# Minibinder variants against a Hymenobacteraceae Rieske domain-containing protein

Target, a Rieske domain-containing protein from Hymenobacteraceae: MRSKRLLLPLLAILTGACSKDSNNNSPIIPYVPVNTQVSINSQLYPDLRQDGGYAYLPEGYKGIIVVRQNAGSYLAFERTCTYDPTNNCVLEVDPSRLYITDPCCGSQFNLQGQVIGGPAISALVQYRTSLVASTLYISN

Starting binder, 78 residues: SYKKRIRKLKREYNRLARLALRKGDKKIRKRVRRLMRFPKETLKQMKKRAKKPKDYKSLMKFYRQQIKNYRRMLKKIQ

Here is the predicted structure of the unmutated complex.
């Protein structure tokens, strides 16, 4: 048989890219430049040394939630709910440390910023993170 | 007991989610199916960890908020 079928797998990879945020009705969260850093060894943020631990930083629009996924991996999210960013609430990590919630609208997000409940339908805005030695760099 | 209350909340949550799937249009059904998939692992972990009063309170809070959200969605279908 001919070798014409070897080219089909390559095209499929390009179609998987994309926005999980495919909704035109989501409110816009104002852009705020962020270029900051935190030491994961800081005594101000002892929970950053435990998996599932978190810290709140003042930068961004309403603040940043930093969440340790594991020793080499931290994610940073804007503390603004993607449903109603103009309300007076900020996102909070639930005391269970299993999800993030907006106390105003009741939207709920997992620790990877994905929607798990509520009126929100878009994932949390995520900042870039880079861990170099013990310094976590956070930017957009 | 708090386990009994959680079971009642879970039952109501499931009832409202199924109602939204039945009454909703194509867009609503797609959204409901997506929303039902995301909490499965999180709820499983919360249930395994529910050993202290705060753990059960968090699980009840989660279900109560989800019930409120589905009721809001169903009001828009009417």

The site consists mostly of target loops. One stretch presents acidic Asp94 and the hydrophobic side chains of Leu98 and Tyr99. Another runs from Gln114 to Ile121, mixing nonpolar side chains with accessible backbone, while Gly106 and Gln108 lie in strand structure. The binder faces this surface with helices 2 and 3. All residues numbered 83 or higher belong to the target.

The structures and binding effects described here are all computed, and none has been measured. Each design modifies the current lead, initially the starting binder, and is compared with it.

## Design 1: Gln45Met/Asn69Leu

Where Gln45Met/Asn69Leu is introduced, predicted affinity drops. In the lead, Gln45 on helix 2 grazes target Leu98, and Asn69 on helix 3 rests against target Gly118. The mutant cannot be placed reliably on the target, so its contacts cannot show which mutation is responsible. Neither is kept.

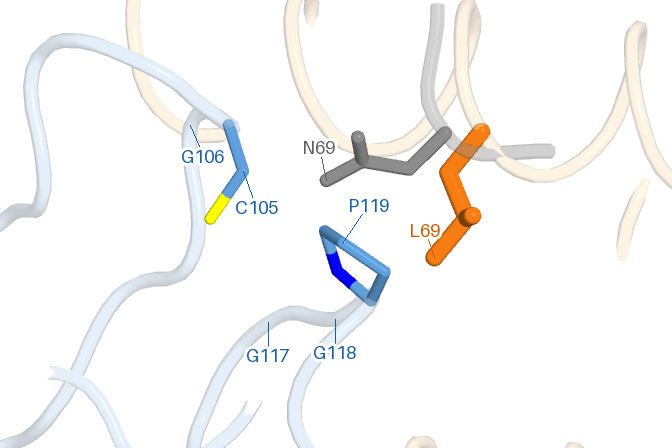
Asn69Leu near target Gly106, Gly117 and Gly118, with the old side chain gray, the new one orange and target residues blue. Only one of the repeated predictions is pictured each time, with dashes for its possible hydrogen bonds; only those that persist from model to model count as bonds in the text.

## Design 2: Arg31Ala

Scoring Arg31Ala predicts essentially unchanged binding. Shortening this helix 2 side chain removes most of its contact with target Ile121, and binder Phe38 loses target Ile116. Those contacts seem to contribute little in this background. The lead retains arginine.

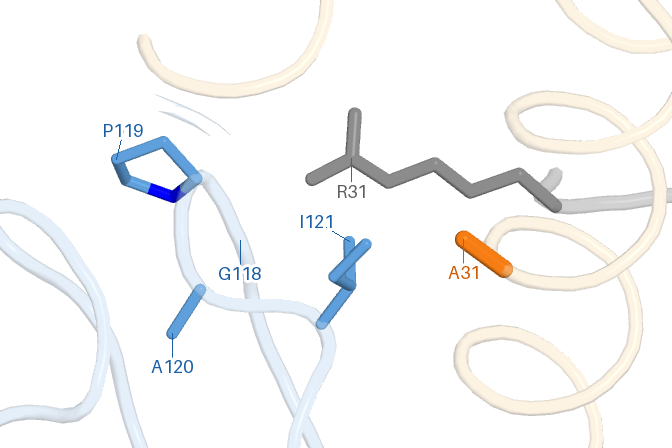
Arg31Ala beside target Gly118, Pro119, Ala120 and Ile121.

## Design 3: Lys61Arg/Phe62Leu

With Lys61Arg/Phe62Leu, the binder is predicted to bind about as tightly. On helix 3, Arg61 preserves the positive charge and the salt bridge to target Asp94. Leu62 still meets target Tyr99 and Gln108 but no longer reaches Ile116, and binder Ser58 gains a hydrogen bond to target Ser96. Similar chemistry probably explains the tolerance, and the lead is unchanged.

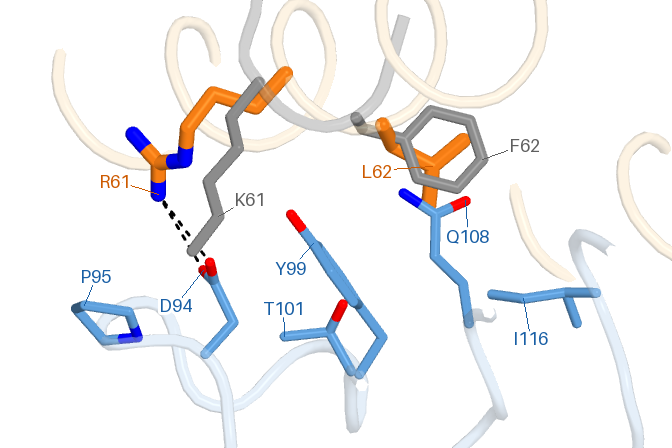
Lys61Arg/Phe62Leu with target Asp94, Tyr99, Gln108 and Ile116.

## Design 4: Phe38Leu

Where Phe38Leu is made, predicted affinity climbs sharply. The helix 2 phenylalanine lies against target Val115 and Ile116, whereas leucine only brushes these and Gln114. Elsewhere, binder Arg31 gains a hydrogen bond to the target's Ala120 backbone and Thr42 reaches target Leu98 and Tyr99, although Ser58 loses its bond to Asp94. The smaller side chain may let the whole helix settle more favorably. This design becomes the current lead.

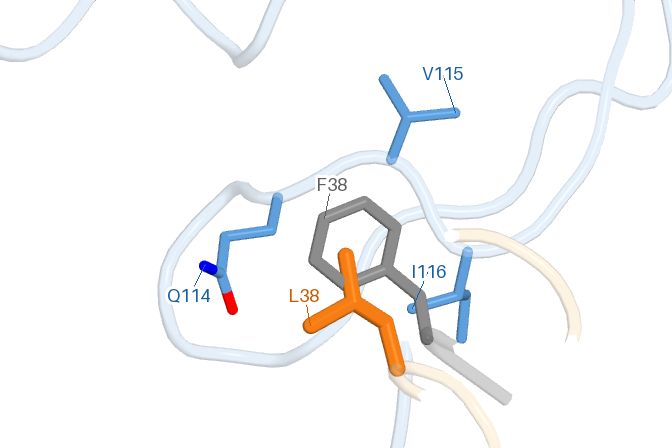
Phe38Leu beside target Gln114, Val115 and Ile116.

## Design 5: Thr42Leu/Arg64Lys

Modelling Thr42Leu/Arg64Lys suggests little change in binding. Leu42 keeps threonine's contacts with target Leu98 and Tyr99 but drops Ile116, and binder Met46 loses Tyr99. Position 64 on helix 3 has no lasting target contact with either side chain. Neither mutation is carried forward.

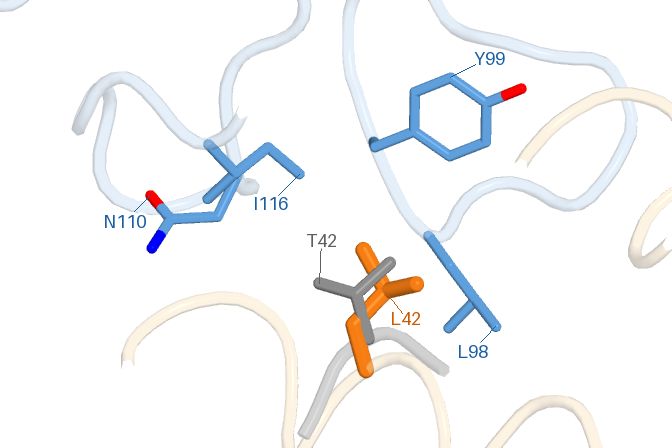
Thr42Leu among target Leu98, Tyr99, Asn110 and Ile116.

## Design 6: Met46Tyr

With Met46Tyr, the binder is expected to bind far less tightly. Methionine on helix 2 touches both target Leu98 and Tyr99. Tyrosine touches only Leu98, and binder Thr42 also loses Tyr99. A broad, rigid ring probably fits this patch less well than a flexible chain. Met46 stays.

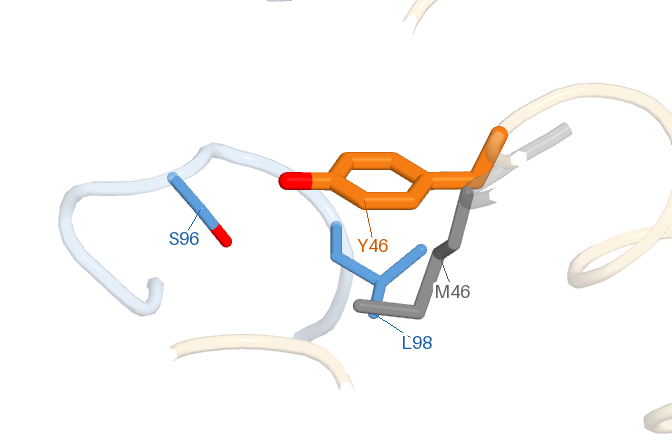
Met46Tyr near target Ser96 and Leu98, with the old binder overlaid on the new pose.

## Design 7: Arg49Asp

Where Arg49Asp is made, computed affinity falls steeply. Arginine on helix 2 lies along target Leu98, which the short aspartate hardly reaches. Binder Arg31 loses its hydrogen bonds to the target backbone at Gly118 and Ala120, and Thr42 loses Leu98. New contacts from Leu35, Leu38 and Thr42 do not compensate. Lost reach, perhaps with the reversed charge, seems to shift the helix. The mutation is dropped.

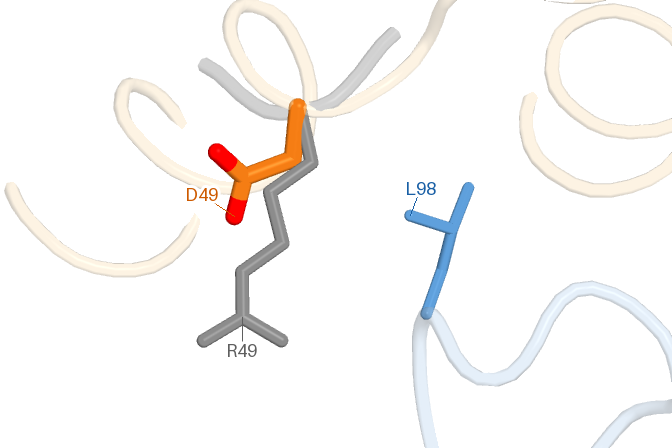
Arg49Asp beside target Leu98, with the old binder overlaid on the new pose.

## Design 8: Arg31Ala

Scoring Arg31Ala on the current lead predicts much poorer binding. Arg31 now hydrogen bonds to the backbone of target Gly118 and Ala120 as well as touching Ile121, and alanine does none of this. Binder Asn69 also loses its bond to the Gly106 backbone, while Ser58 regains Asp94. The same mutation is neutral in design 2, so arginine's value probably lies in its backbone bonds. Arg31 is retained.

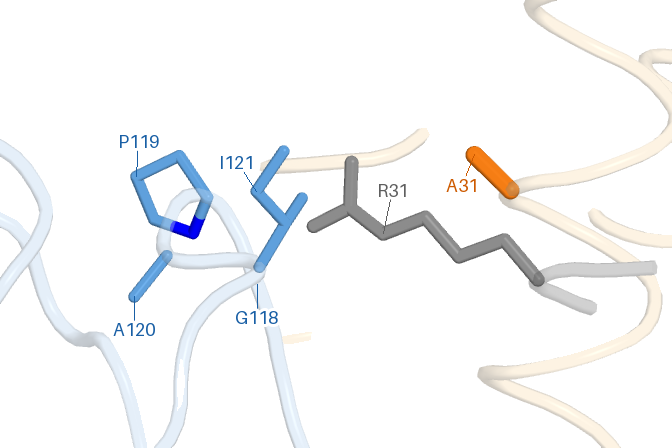
Arg31Ala and the target loop from Gly118 to Ile121.

## Design 9: Arg15Lys/Thr42Leu/Gln45Lys/Arg49Lys

With Arg15Lys/Thr42Leu/Gln45Lys/Arg49Lys, predicted binding is much weaker. Position 15 on helix 1 makes no stable target contact. Leu42 loses target Ile116, Lys45 keeps Leu98, and Lys49 trades Leu98 for a hydrogen bond to the Ser96 backbone. Binder Arg31 and Asn69 lose their bonds to target Gly118 and Gly106, respectively. These losses may matter, but no single mutation can be blamed, and none is kept.

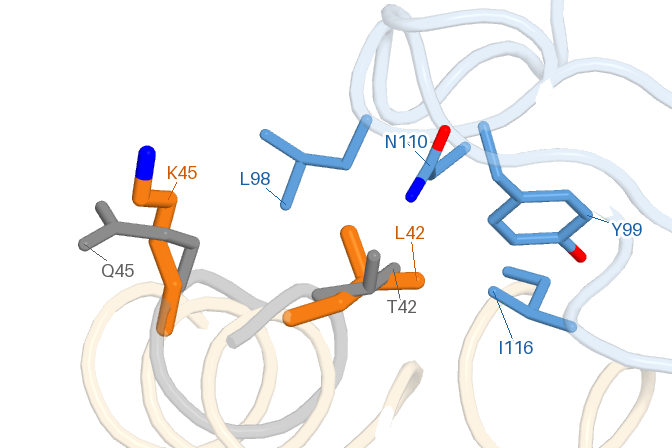
Thr42Leu/Gln45Lys with target Leu98, Tyr99, Asn110 and Ile116.

## Design 10: Pro39Asn/Thr42Ile

Where Pro39Asn/Thr42Ile is introduced, predicted affinity rises. Pro39 rests on target Ile116, whereas Asn39 hydrogen bonds to its backbone. Ile42 keeps Ile116 and exchanges Leu98 and Tyr99 for target Asn110, and binder Leu38 closes onto Ile116. Removing a proline may also steady helix 2, though the two mutations' effects cannot be separated. Both enter the current lead.

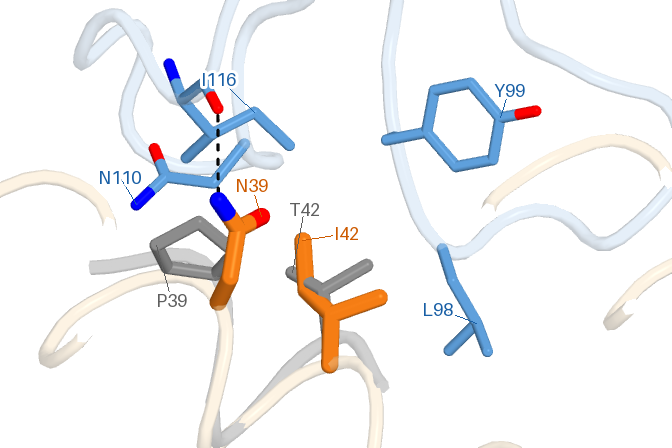
Pro39Asn/Thr42Ile near target Leu98, Tyr99, Asn110 and Ile116.

## Design 11: Met36Arg/Asn39Ala/Lys47Tyr/Ser58Leu

Modelling Met36Arg/Asn39Ala/Lys47Tyr/Ser58Leu suggests better binding. On helix 3, Leu58 covers target Pro95 and Ser96, where serine only skims Ser96. Ala39 gives up the bond to the Ile116 backbone, and binder Ile42 moves from Asn110 and Ile116 to Leu98. Positions 36 and 47 have no steady target partner. Added packing or alanine's preference for helices could contribute, but neither is isolated. All four join the current lead.

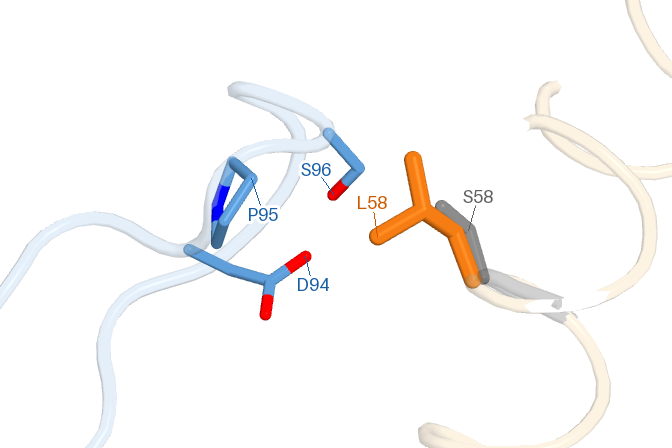
Ser58Leu beside target Asp94, Pro95 and Ser96.

## Design 12: Met46Thr/Phe62Asp/Arg72Val/Lys76Glu

With Met46Thr/Phe62Asp/Arg72Val/Lys76Glu, the binder is predicted to bind far more weakly, and no dependable bound arrangement emerges. In the lead, Met46 contacts target Leu98, and Phe62 sits against Tyr99, Gln108 and Ile116. Arg72 hydrogen bonds to target Tyr83 and touches Pro119, while Lys76 grazes Tyr83. Burying a charge at position 62 is one plausible cause among several. The lead stands.

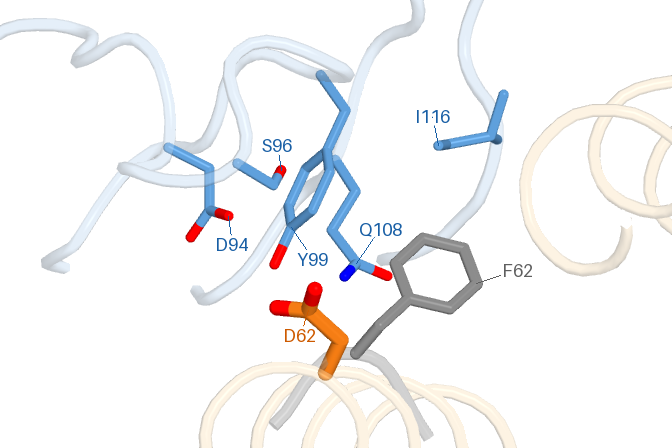
Phe62Asp near target Tyr99, Gln108 and Ile116, with the variant overlaid on the earlier design's pose.

## Design 13: Leu58Glu

Where Leu58Glu is made, predicted affinity is roughly preserved. Glutamate keeps target Ser96 but loses Pro95, while binder Met46 gains Tyr99 and Gln65 bonds to the Gly106 backbone. Position 58 apparently need not be hydrophobic, which cautions against crediting design 11 to leucine alone. The lead keeps Leu58.

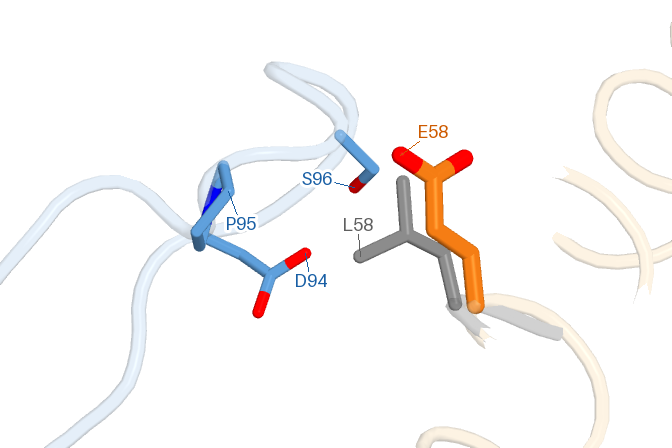
Leu58Glu beside target Asp94, Pro95 and Ser96.

## Design 14: Leu35Phe/Ala39Arg/Gln66Asn/Asn69Tyr

Scoring Leu35Phe/Ala39Arg/Gln66Asn/Asn69Tyr predicts poorer binding. Phe35 adds target Gly117, and Arg39 bonds to the Ile116 backbone. However, the shorter Asn66 loses hydrogen bonds to target Gln108 and Ile116, and Tyr69 lies on Gly118 and Pro119 without asparagine's bonds to Gly106 and Gln108. Binder Arg31 loses its backbone bonds too. Gln65 forms new hydrogen bonds, but the disrupted network probably costs more. The design is set aside.

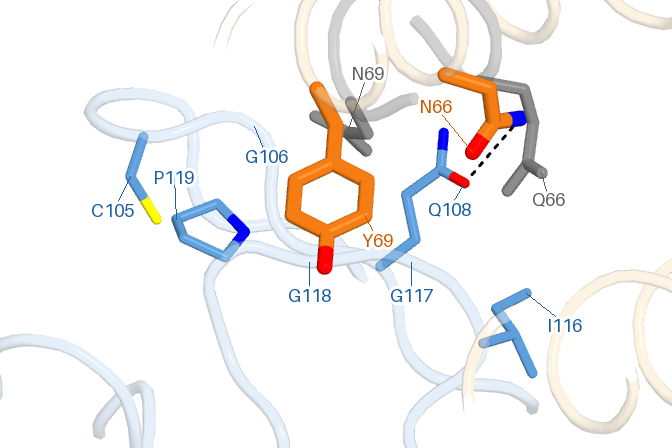
Gln66Asn/Asn69Tyr with target Gly106, Gln108 and Ile116 through Pro119.

## Design 15: Gln45Leu/Lys61Ala

With Gln45Leu/Lys61Ala, the binder is expected to hold the target about as tightly. Leu45 contacts target Leu98 as glutamine does, while Ala61 removes the salt bridge to Asp94. That bridge seems dispensable, as ion pairs exposed to water often are, unless Leu45 offsets its loss. The lead is unchanged.

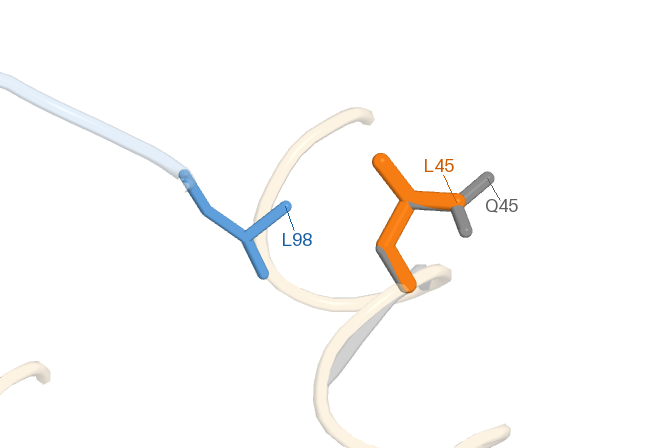
Gln45Leu beside target Leu98, with the old binder overlaid on the new pose.

## Design 16: Ile28Ala/Leu43Ile/Tyr47Glu/Leu58Met

Where Ile28Ala/Leu43Ile/Tyr47Glu/Leu58Met is introduced, computed affinity stays about level. The three helix 2 positions lack stable target contacts before and after, and Met58 covers target Pro95 and Ser96 as leucine does, which likely explains the tolerance. Binder Met46 gains Tyr99 while Arg31 loses Ile121. None of the mutations is adopted.

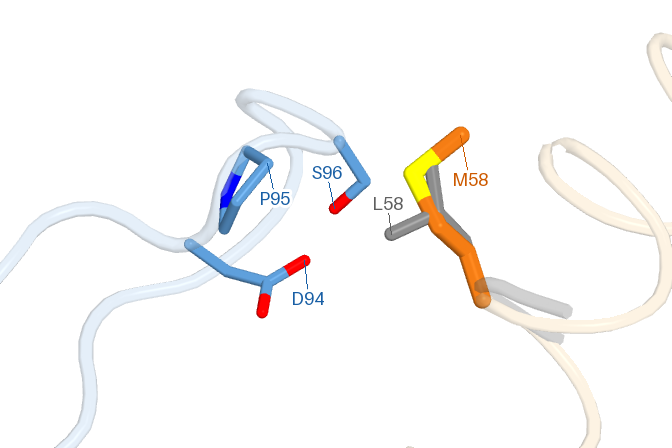
Leu58Met beside target Asp94, Pro95 and Ser96.

## Design 17: Arg31Leu/Ile42Lys/Gln45Trp/Asn69Tyr

Modelling Arg31Leu/Ile42Lys/Gln45Trp/Asn69Tyr suggests far poorer binding. The mutations replace Arg31 and Asn69, which both hydrogen bond to target backbone, and put a charge and a large ring at positions facing target Leu98. The mutant's placement is too uncertain to read contacts from, although design 8 suggests that losing Arg31 could suffice. The lead stands.

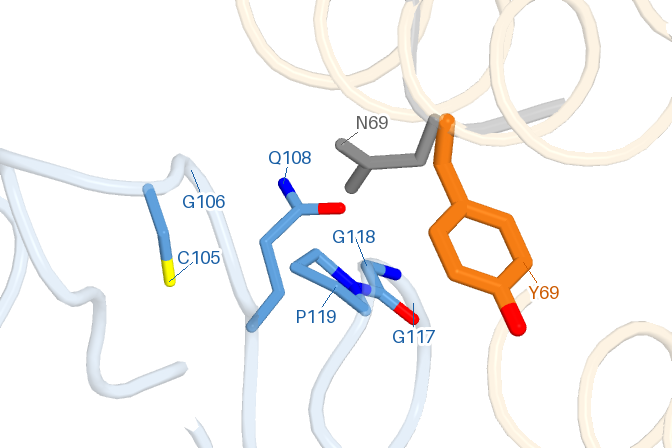
Asn69Tyr near target Gly106, Gln108 and Gly118, with the variant overlaid on the earlier design's pose.

## Design 18: Leu35Ile

With Leu35Ile, predicted binding is about as tight. On helix 2, isoleucine keeps leucine's contact with target Ile116 and loses the one with Val115, which appears to cost little. Leu35 stays.

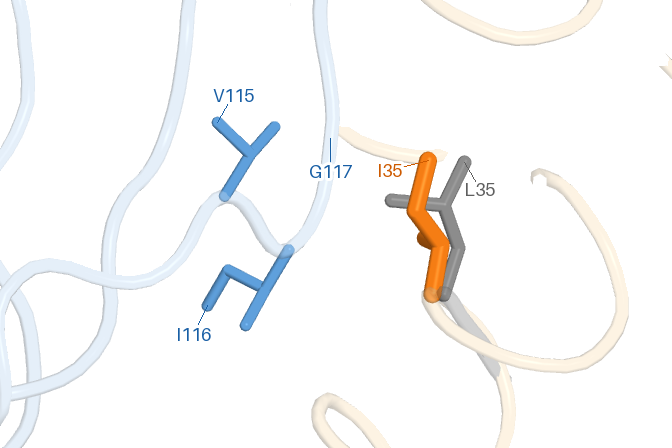
Leu35Ile beside target Val115, Ile116 and Gly117.

## Design 19: Ile42Phe

Where Ile42Phe is made, predicted affinity falls sharply. The ring reaches target Tyr99 and Ile116 as well as isoleucine's partner Leu98, but binder Gln45 loses Leu98 and Asn69 loses Gly117. Its bulk may prop the surfaces apart, gaining local contact at the expense of the overall fit. Ile42 is retained.

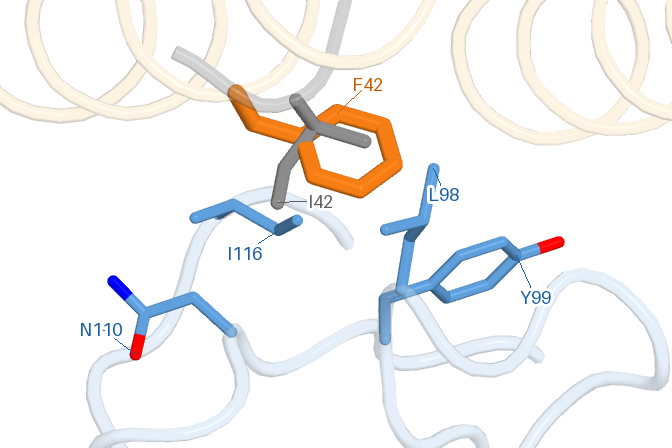
Ile42Phe among target Leu98, Tyr99, Asn110 and Ile116.

## The resulting sequence

The best design overall is design 11: SYKKRIRKLKREYNRLARLALRKGDKKIRKRVRRLRRLAKEILKQMYKRAKKPKDYKLLMKFYRQQIKNYRRMLKKIQ

It carries Met36Arg/Phe38Leu/Pro39Ala/Thr42Ile/Lys47Tyr/Ser58Leu. It is predicted to bind far better than the starting binder, and its interface is modelled with confidence.

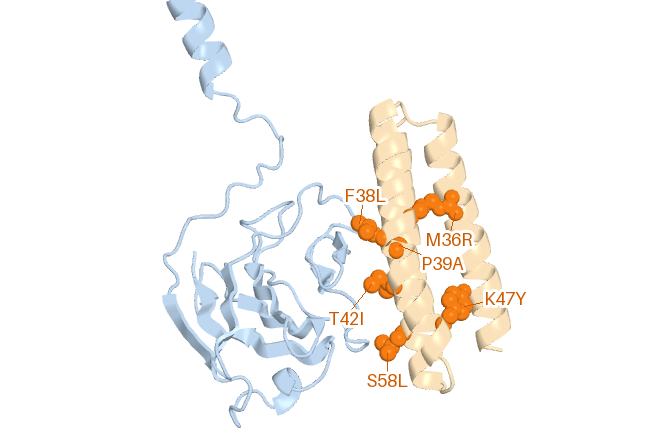
The final complex, with the target pale blue, the binder pale orange and side chains that differ from the start as orange spheres.

## What this target wants from a binder

The predictions favor polar side chains that reach the target's loop backbone. Binder Arg31, bonding to target Gly118 and Ala120, has the clearest support. Gln66 and Asn69 bond to target Gln108 and nearby backbone, and Arg72 to Tyr83. These three look worth keeping, though they are only changed alongside other positions.

Around target Leu98, Tyr99 and Ile116, the predictions favor medium-sized nonpolar side chains on helix 2: leucine or isoleucine at 35, leucine at 38, isoleucine at 42 and methionine at 46. The long Arg49 adds cover for Leu98, and the best designs have asparagine or alanine in place of Pro39. Helix 3 contributes Phe62, where leucine also seems acceptable. Binder positions 58 and 61 tolerate varied chemistry.

The main things to avoid are aromatic rings at binder positions 38, 42 and 46, aspartate at 49, and truncating Arg31 once its backbone bonds are in place. Weaker evidence, from combined mutations, argues against aspartate at 62 and leucine or tyrosine at 69.